# Side-chain changes in a minibinder against a GIY-YIG domain protein

The target is a GIY-YIG domain-containing protein from Actinomycetes, and the sequence used here may be one domain of it. Its binding site combines two helical stretches with neighbouring strands and loops, including the loop at the N-terminus. The binder is an 87-residue minibinder that meets this surface with its second and third helices.

Target sequence: MPGRRYLLTSWLVRAMIPEHTIGTYTLWAPDAPIYIGRSDTCLRRRLIEHTATWAPDTRFTFDVSRTAQDAFAMECSLFHALGDSTSNVEHPPRASRSDPACPFCRSTVTAILDNRLTQGMNQ

Starting binder sequence: YYKALKRFEKLLKKFKKGNNTNADALELFSAAQDFLKAFKKFKKEKRKAIKKHEDKAEELKAELNSEALNVFEIMKEFHYAFVRFLQ

All structures and binding effects described here are computed, not measured. Each mutant carries two changes to the binder and is compared with the baseline, the best design up to that point.

## The target's N-terminal loop and the Phe104 surface

With Glu73 to Asn and Phe78 to Val, predicted binding is weakened relative to the baseline, which is the starting design. Both positions lie in helix 3. Glu73 rests against the target's Pro2 and hydrogen bonds to its Gly3 backbone, while Phe78 lies against the target's Phe104. The shorter replacements may not reach these partners, but the mutant cannot be placed reliably on the target, so its contacts are unknown.

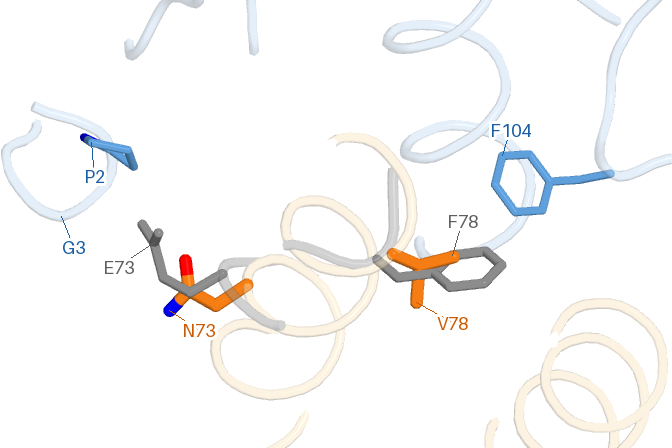
Glu73 to Asn and Phe78 to Val near the target's Pro2, Gly3 and Phe104, with old side chains in gray, new ones in orange and target residues in blue. Each close-up shows one of several predicted models, with close polar atoms joined by dashes; the text follows the consensus of the predictions, so the two can differ.

Changing Glu73 to Trp and Tyr80 to Arg is predicted to reduce affinity. Trp73 covers the target's Pro2 and Gly3 but forms no hydrogen bond there. Further along helix 3, Arg80 trades the tyrosine's contact with the target's Met74 for a salt bridge to its Asp63. An exposed ion pair may be poor compensation for these losses.

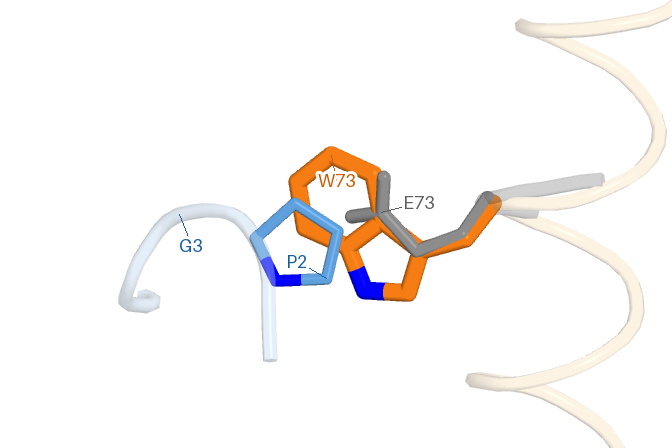
Glu73 to Trp beside the target's Pro2 and Gly3.

The complex bearing Phe29 to Tyr and Phe72 to Asp is likely looser than the baseline. In helix 2, Phe29 touches the target's Phe104, Arg106 and Val109, whereas Tyr29 keeps only Val109. In helix 3, Phe72 sits among the target's Trp28, Thr61, Leu78 and Leu82. Asp72 hydrogen bonds to the target's Thr26 and Thr61 but leaves Leu78, and the binder's Lys76 loses its salt bridge to Asp63. Burying a charge in these largely nonpolar surroundings may cost more than the new bonds return.

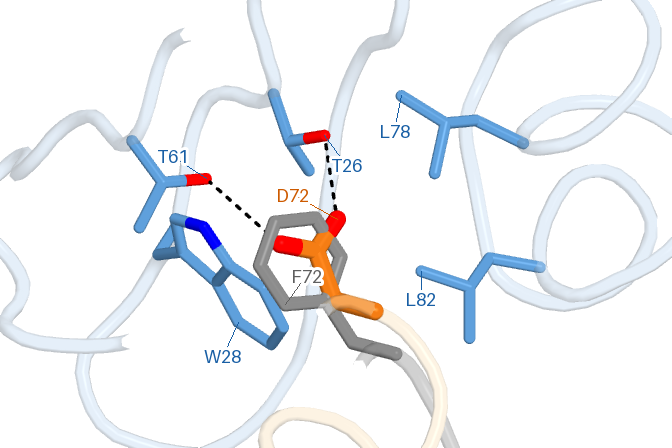
Phe72 to Asp among the target's Thr26, Trp28, Thr61, Leu78 and Leu82.

## The target's helices and the Trp28 region

For Leu26 to Pro with Leu36 to Ala, the calculation indicates weaker binding than the baseline. These helix 2 leucines contact the target's Leu113 and Ala81, respectively, and no dependable binding arrangement emerges without them. Proline lacks the amide hydrogen that a helix needs and may distort helix 2, while alanine offers little surface for packing.

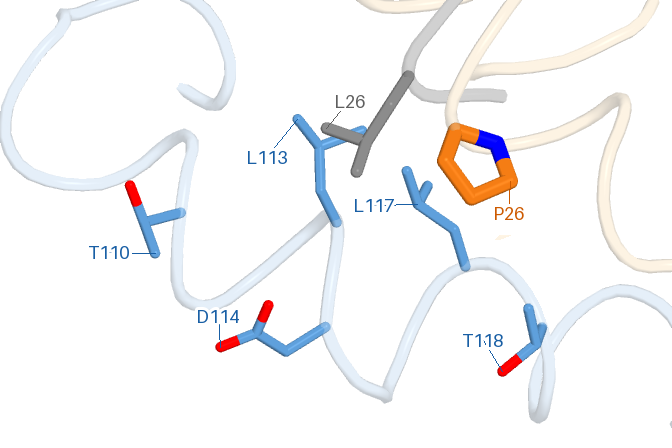
Leu26 to Pro near the target's Thr110, Leu113 and Leu117.

Leu36 to Phe together with Leu69 to Val is expected to preserve affinity. Phe36 keeps the contact with the target's Ala81 and extends to its His80. In helix 3, Val69 stays against the target's Trp28 but no longer reaches Arg5. The gain and loss may cancel, or both may be minor. The starting design remains the baseline.

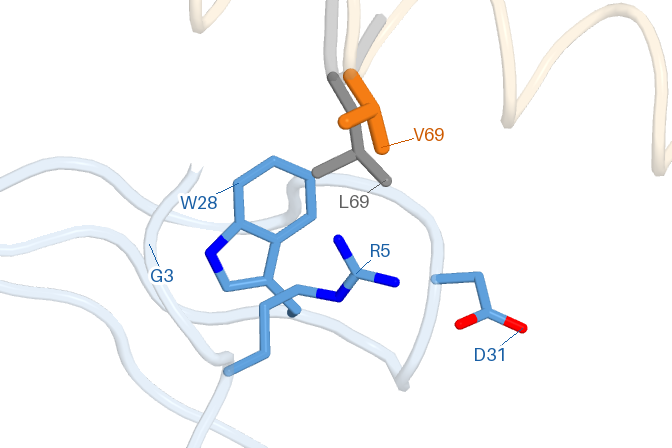
Leu69 to Val near the target's Gly3, Arg5, Trp28 and Asp31.

The target likely forms a looser complex with the mutant carrying Leu69 to Asp and Phe72 to Met. Asp69 makes a salt bridge with the target's Arg5 but gives up packing on Trp28. Met72 retains the target's Trp28, Leu78 and Leu82 and loses Thr61. Reduced nonpolar coverage around Trp28 plausibly outweighs the added charge pair.

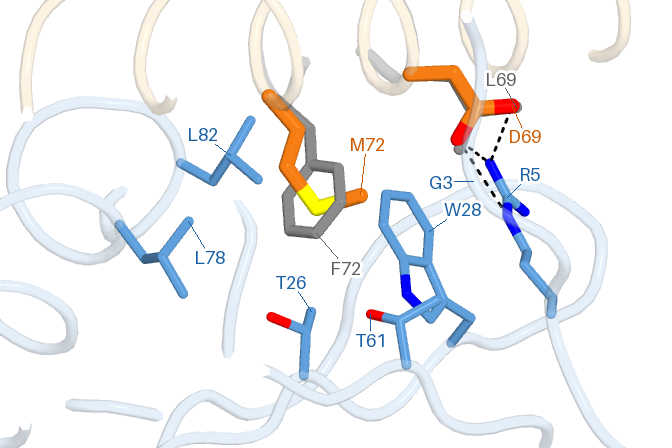
Phe72 to Met and Leu69 to Asp near the target's Arg5, Trp28, Thr61, Leu78 and Leu82.

With Gln33 to Glu and Phe72 to Gln, predicted binding is improved relative to the baseline. Gln33, in helix 2, has no stable partner, whereas Glu33 forms a salt bridge with the target's Arg106, which also gains a hydrogen bond from the binder's Ser30. Gln72 leaves the target's Trp28 but hydrogen bonds to Thr26 and Thr61 while still touching Leu78 and Leu82. Unlike aspartate, it satisfies the threonines without burying a charge, which may explain the difference, although the contribution of Glu33 cannot be separated. Both changes enter the baseline.

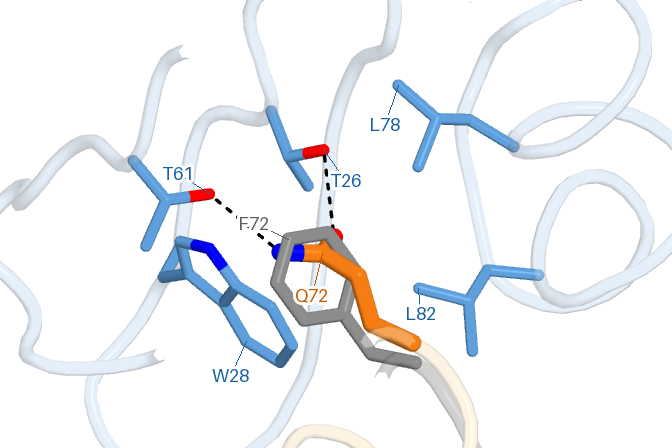
Phe72 to Gln among the target's Thr26, Trp28, Thr61, Leu78 and Leu82.

Lys61 to Phe combined with Leu69 to Val is predicted to reduce affinity sharply. In the baseline, Lys61 of helix 3 lies against the target's Asp31, and Leu69 touches its Gly3, Arg5 and Trp28. The mutant's position on the target is too uncertain to assign contacts. Val69 appears earlier without net harm, so suspicion falls on replacing a positive side chain beside an aspartate, though the surrounding binder sequence also differs.

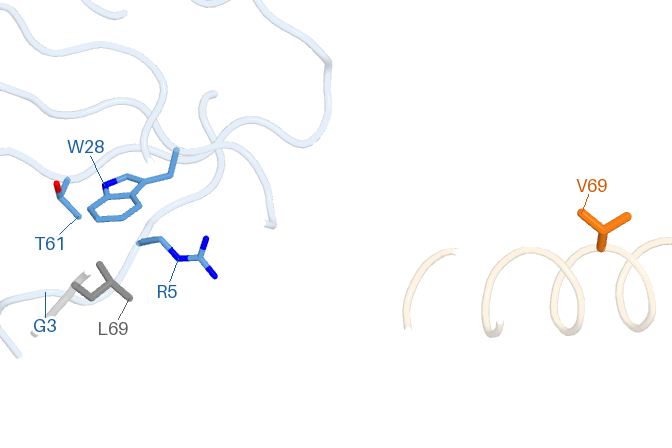
Leu69 to Val, overlaid on the baseline's pose, near the target's Gly3, Arg5, Trp28 and Thr61.

The complex with Phe39 to Ile and Ala68 to Ile is likely looser than the baseline. Phe39, in helix 2, only grazes the target's Ala81 and Leu82, and Ile39 makes no lasting contact. In helix 3, Ile68 adds the target's Pro33 to the existing Trp28 contact. However, the binder's Lys43 and Arg47 both lose their hydrogen bonds to the target's Ser85, suggesting an unfavorable shift of helix 2.

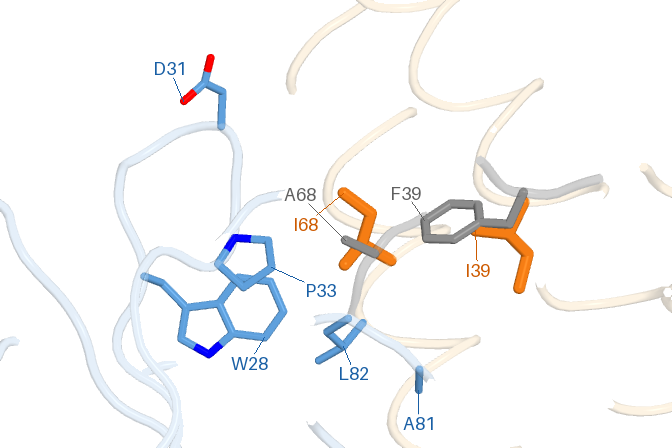
Ala68 to Ile and Phe39 to Ile near the target's Trp28, Pro33, Ala81 and Leu82.

For Ala32 to Trp with Asn65 to Leu, computed binding is stronger than the baseline. Position 32, in helix 2, goes from no steady contact to a glancing one with the target's Ala81. In helix 3, Leu65 gives up the asparagine's hydrogen bond to the backbone of the target's Pro30, keeps Trp28 and Asp31, and adds Arg5. The binder's Met75 also settles against the target's Met74, Ser77 and Leu78. Broader nonpolar packing is a reasonable explanation, and both changes are carried forward.

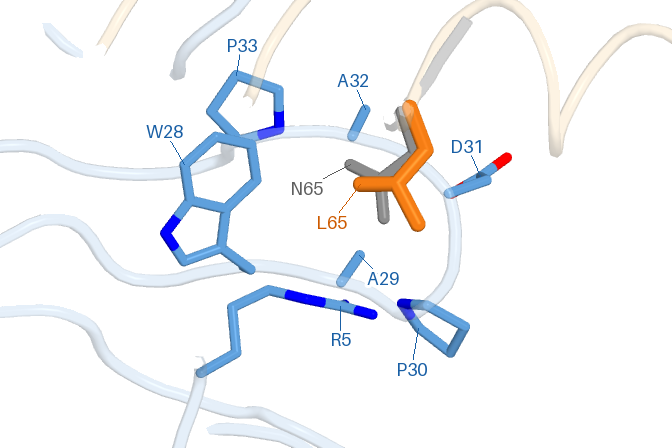
Asn65 to Leu near the target's Arg5, Trp28, Pro30 and Asp31.

## The surface facing the end of helix 3

Val83 to Ile together with Phe85 to Tyr is predicted to enhance affinity. Ile83 keeps the valine's contact with the target's Phe104 and, being larger by one carbon, also reaches Pro103. Tyr85 retains a backbone hydrogen bond to the target's Arg116 but loses the packing against it, and the binder's Ala25 regains contact with the target's Leu113. A closer fit over the Pro103 loop may account for the gain, while the contacts show no direct benefit from the tyrosine. This mutant becomes the baseline.

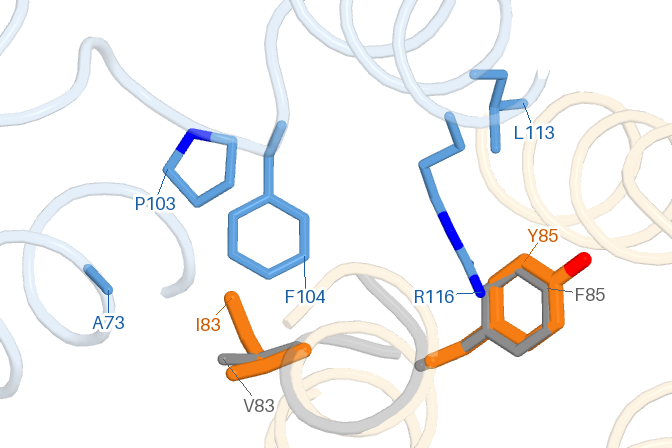
Val83 to Ile and Phe85 to Tyr near the target's Pro103, Phe104, Leu113 and Arg116.

A binder bearing Phe35 to Leu and His79 to Ala likely forms a looser complex. Neither residue at position 35, in helix 2, engages the target steadily. His79, in helix 3, fits among the target's Ala73, Met74, Ser77 and Phe104 and hydrogen bonds to Ser77. Ala79 keeps only Met74 and Phe104, and the binder's Met75 loses much of its packing. The histidine appears to supply both bulk and a polar partner, although an internal effect of Leu35 remains possible.

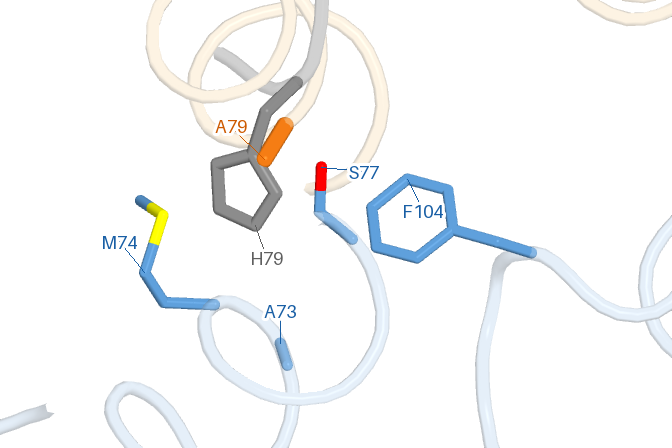
His79 to Ala among the target's Ala73, Met74, Ser77 and Phe104.

With Tyr80 to Arg and Tyr85 to Met, modelled binding is weakened relative to the baseline. Arg80 again loses the target's Met74, this time without finding another partner. Met85 keeps the bond to the target's Arg116, as expected of a backbone interaction. Both Arg80 mutants are thus consistent with a preference for an aromatic ring against Met74.

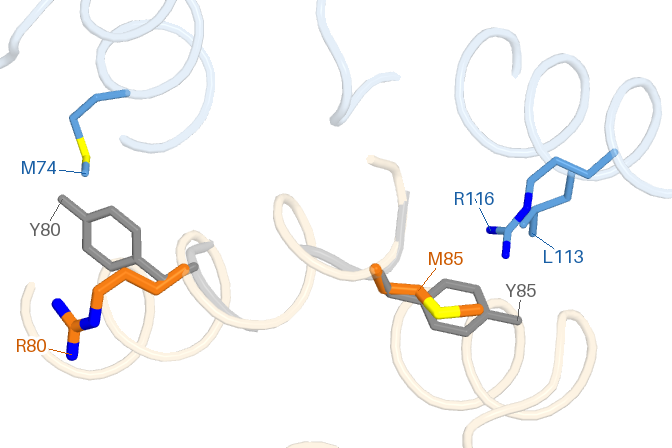
Tyr85 to Met and Tyr80 to Arg near the target's Met74, Leu113 and Arg116.

## The target's central helix and the edges of the site

Leu36 to Tyr combined with Met75 to Ile is predicted to reduce affinity greatly. Tyr36 keeps the target's Ala81, adds His80 and hydrogen bonds to Asp84. Ile75, in helix 3, retains the target's Ser77 and Ala81 but loses Met74 and Leu78. Since a ring at position 36 appears earlier without net harm, the likelier cause is that short, branched isoleucine cannot follow this surface as methionine does. A cost from the tyrosine hydroxyl is not excluded.

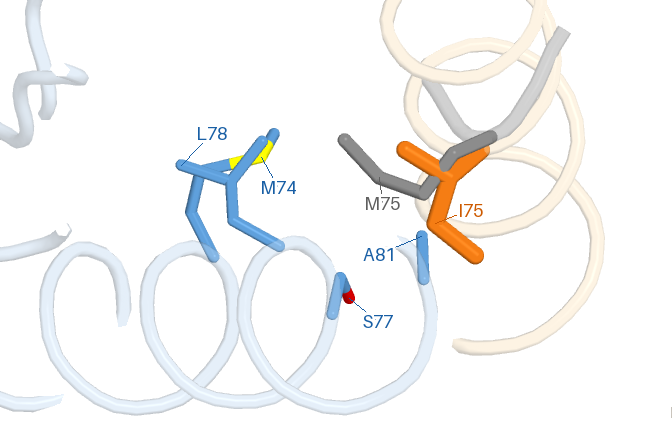
Met75 to Ile against the target's Met74, Ser77, Leu78 and Ala81.

The complex bearing Asn22 to Glu and His79 to Asn is likely much looser than the baseline. In helix 2, Asn22 touches the target's Leu113 and hydrogen bonds to its backbone, whereas Glu22 moves to Arg116 and Leu117 and loses that bond. Asn79, like alanine, loses the target's Ala73 and Ser77, and packing by the binder's Met75 again recedes. Polarity alone seems unable to replace the histidine ring.

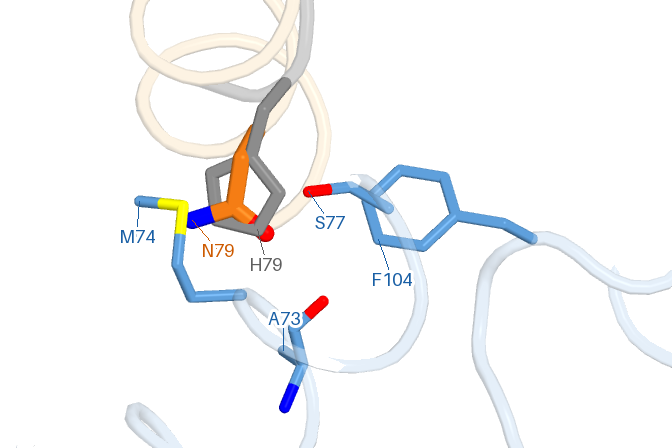
His79 to Asn among the target's Ala73, Met74, Ser77 and Phe104.

For Leu36 to Met with Phe39 to Ser, the prediction is weaker binding than the baseline. Met36 touches the target's Ala81 as leucine does, and Ser39 loses the phenylalanine's faint contacts. These small differences explain little, but the binder's Met75 also withdraws from the target's Met74 and Leu78. Given the earlier Ile39 result, Phe39 may help to position the binder's helices.

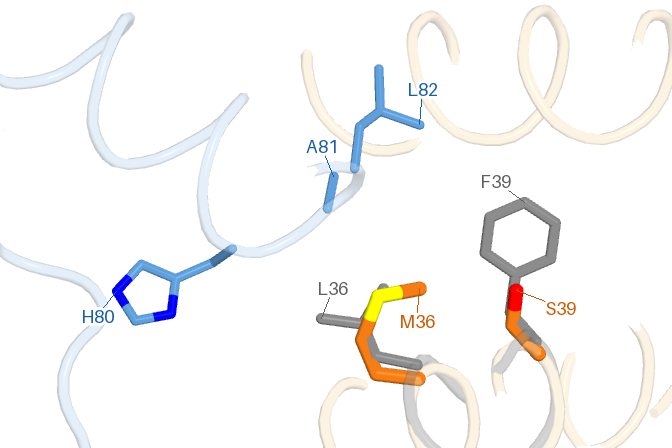
Leu36 to Met and Phe39 to Ser near the target's His80, Ala81 and Leu82.

Ala68 to Phe together with Leu69 to Ala is predicted to leave affinity about the same. Phe68 extends from the target's Trp28 to its Ala32, Pro33 and Ser85, while Ala69 loses Arg5 and only brushes Trp28. Bulk gained at one position may offset bulk lost at the next. Neither change is kept.

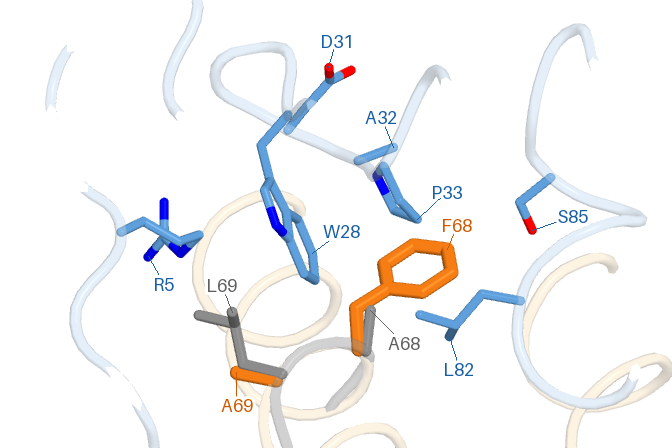
Ala68 to Phe and Leu69 to Ala near the target's Arg5, Trp28, Ala32, Pro33 and Ser85.

The mutant with Glu33 to Ala and Glu73 to Asp likely forms a looser complex than the baseline. Ala33 cannot make the salt bridge to the target's Arg106, whereas Asp73 preserves the contacts with its Pro2 and Gly3. The binder's Leu86 also leaves the target's Ile112. The missing salt bridge is the most direct explanation, supporting a role for Glu33 in the earlier gain.

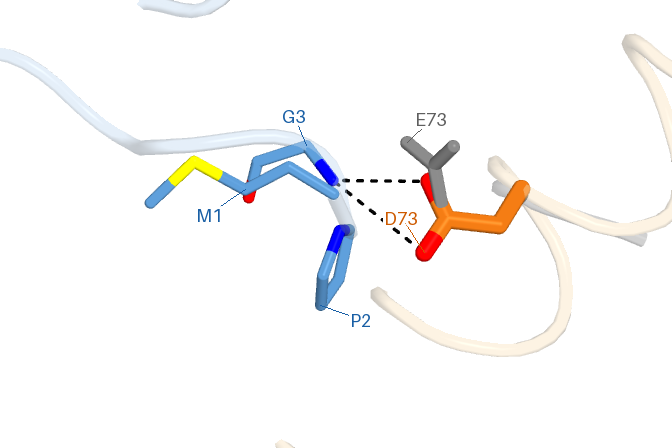
Glu73 to Asp beside the target's Met1, Pro2 and Gly3.

With Phe29 to Gln and Leu69 to Tyr, predicted binding is greatly weakened relative to the baseline. Gln29 keeps the target's Val109 and hydrogen bonds to the Phe104 backbone, but no longer packs against Phe104 or Arg106. Tyr69 keeps the target's Arg5 and Trp28 and adds Pro2 and Gly3, including a hydrogen bond to the Gly3 backbone. As with Tyr29, the loss of the phenylalanine's fit is a plausible cause, though Tyr69 may contribute.

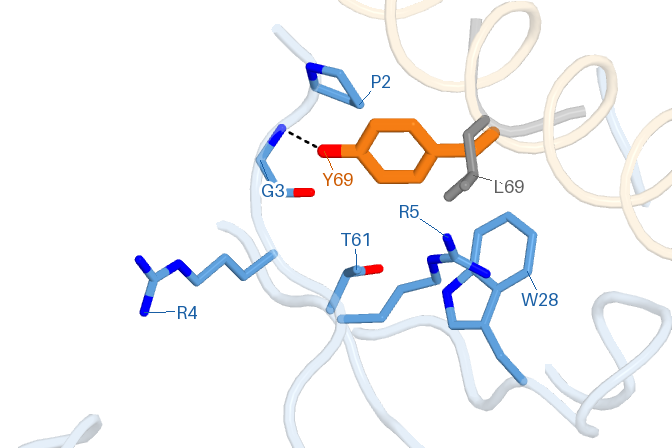
Leu69 to Tyr near the target's Pro2, Gly3, Arg5 and Trp28.

## The interface as a whole

The best design carries Ala32 to Trp, Gln33 to Glu, Asn65 to Leu, Phe72 to Gln, Val83 to Ile and Phe85 to Tyr. It is predicted to bind far better than the starting design, and its interface is modelled with confidence.

Final binder sequence: YYKALKRFEKLLKKFKKGNNTNADALELFSAWEDFLKAFKKFKKEKRKAIKKHEDKAEELKAELLSEALNVQEIMKEFHYAFIRYLQ

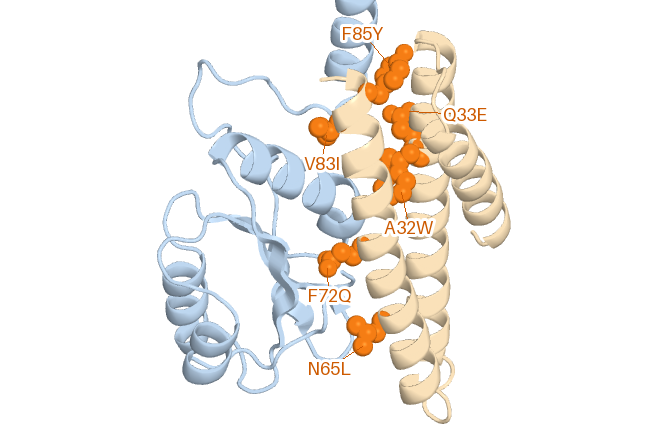
The final complex, with the target in pale blue, the binder in pale orange and side chains that differ from the start as orange spheres.

Because changes come in pairs, preferences at single positions are inferences. The predictions favor nonpolar cover of the target's Pro103, Phe104 and Val109 by the binder's Phe29, Phe78, Phe82 and Ile83. Along the target's central helix, they favor a flexible methionine at binder position 75, histidine at 79 and an aromatic ring at 80. Around the target's Trp28, leucine suits binder position 65, while 68 and 69 seem able to share the packing between them.

The favored polar side chains have specific target partners: neutral Gln72 with Thr26 and Thr61, Glu33 with Arg106, Asn22 with the Leu113 backbone, and an acidic residue at 73 with Gly3. Binder Lys61 beside Asp31, Lys76 beside Asp63, and Lys43 and Arg47 beside Asp84 and Ser85 complete the edges. The predictions argue against proline within helix 2, aspartate at 69 or 72, smaller residues at 39 or 79, and trading well-fitted nonpolar packing for an exposed hydrogen bond or salt bridge.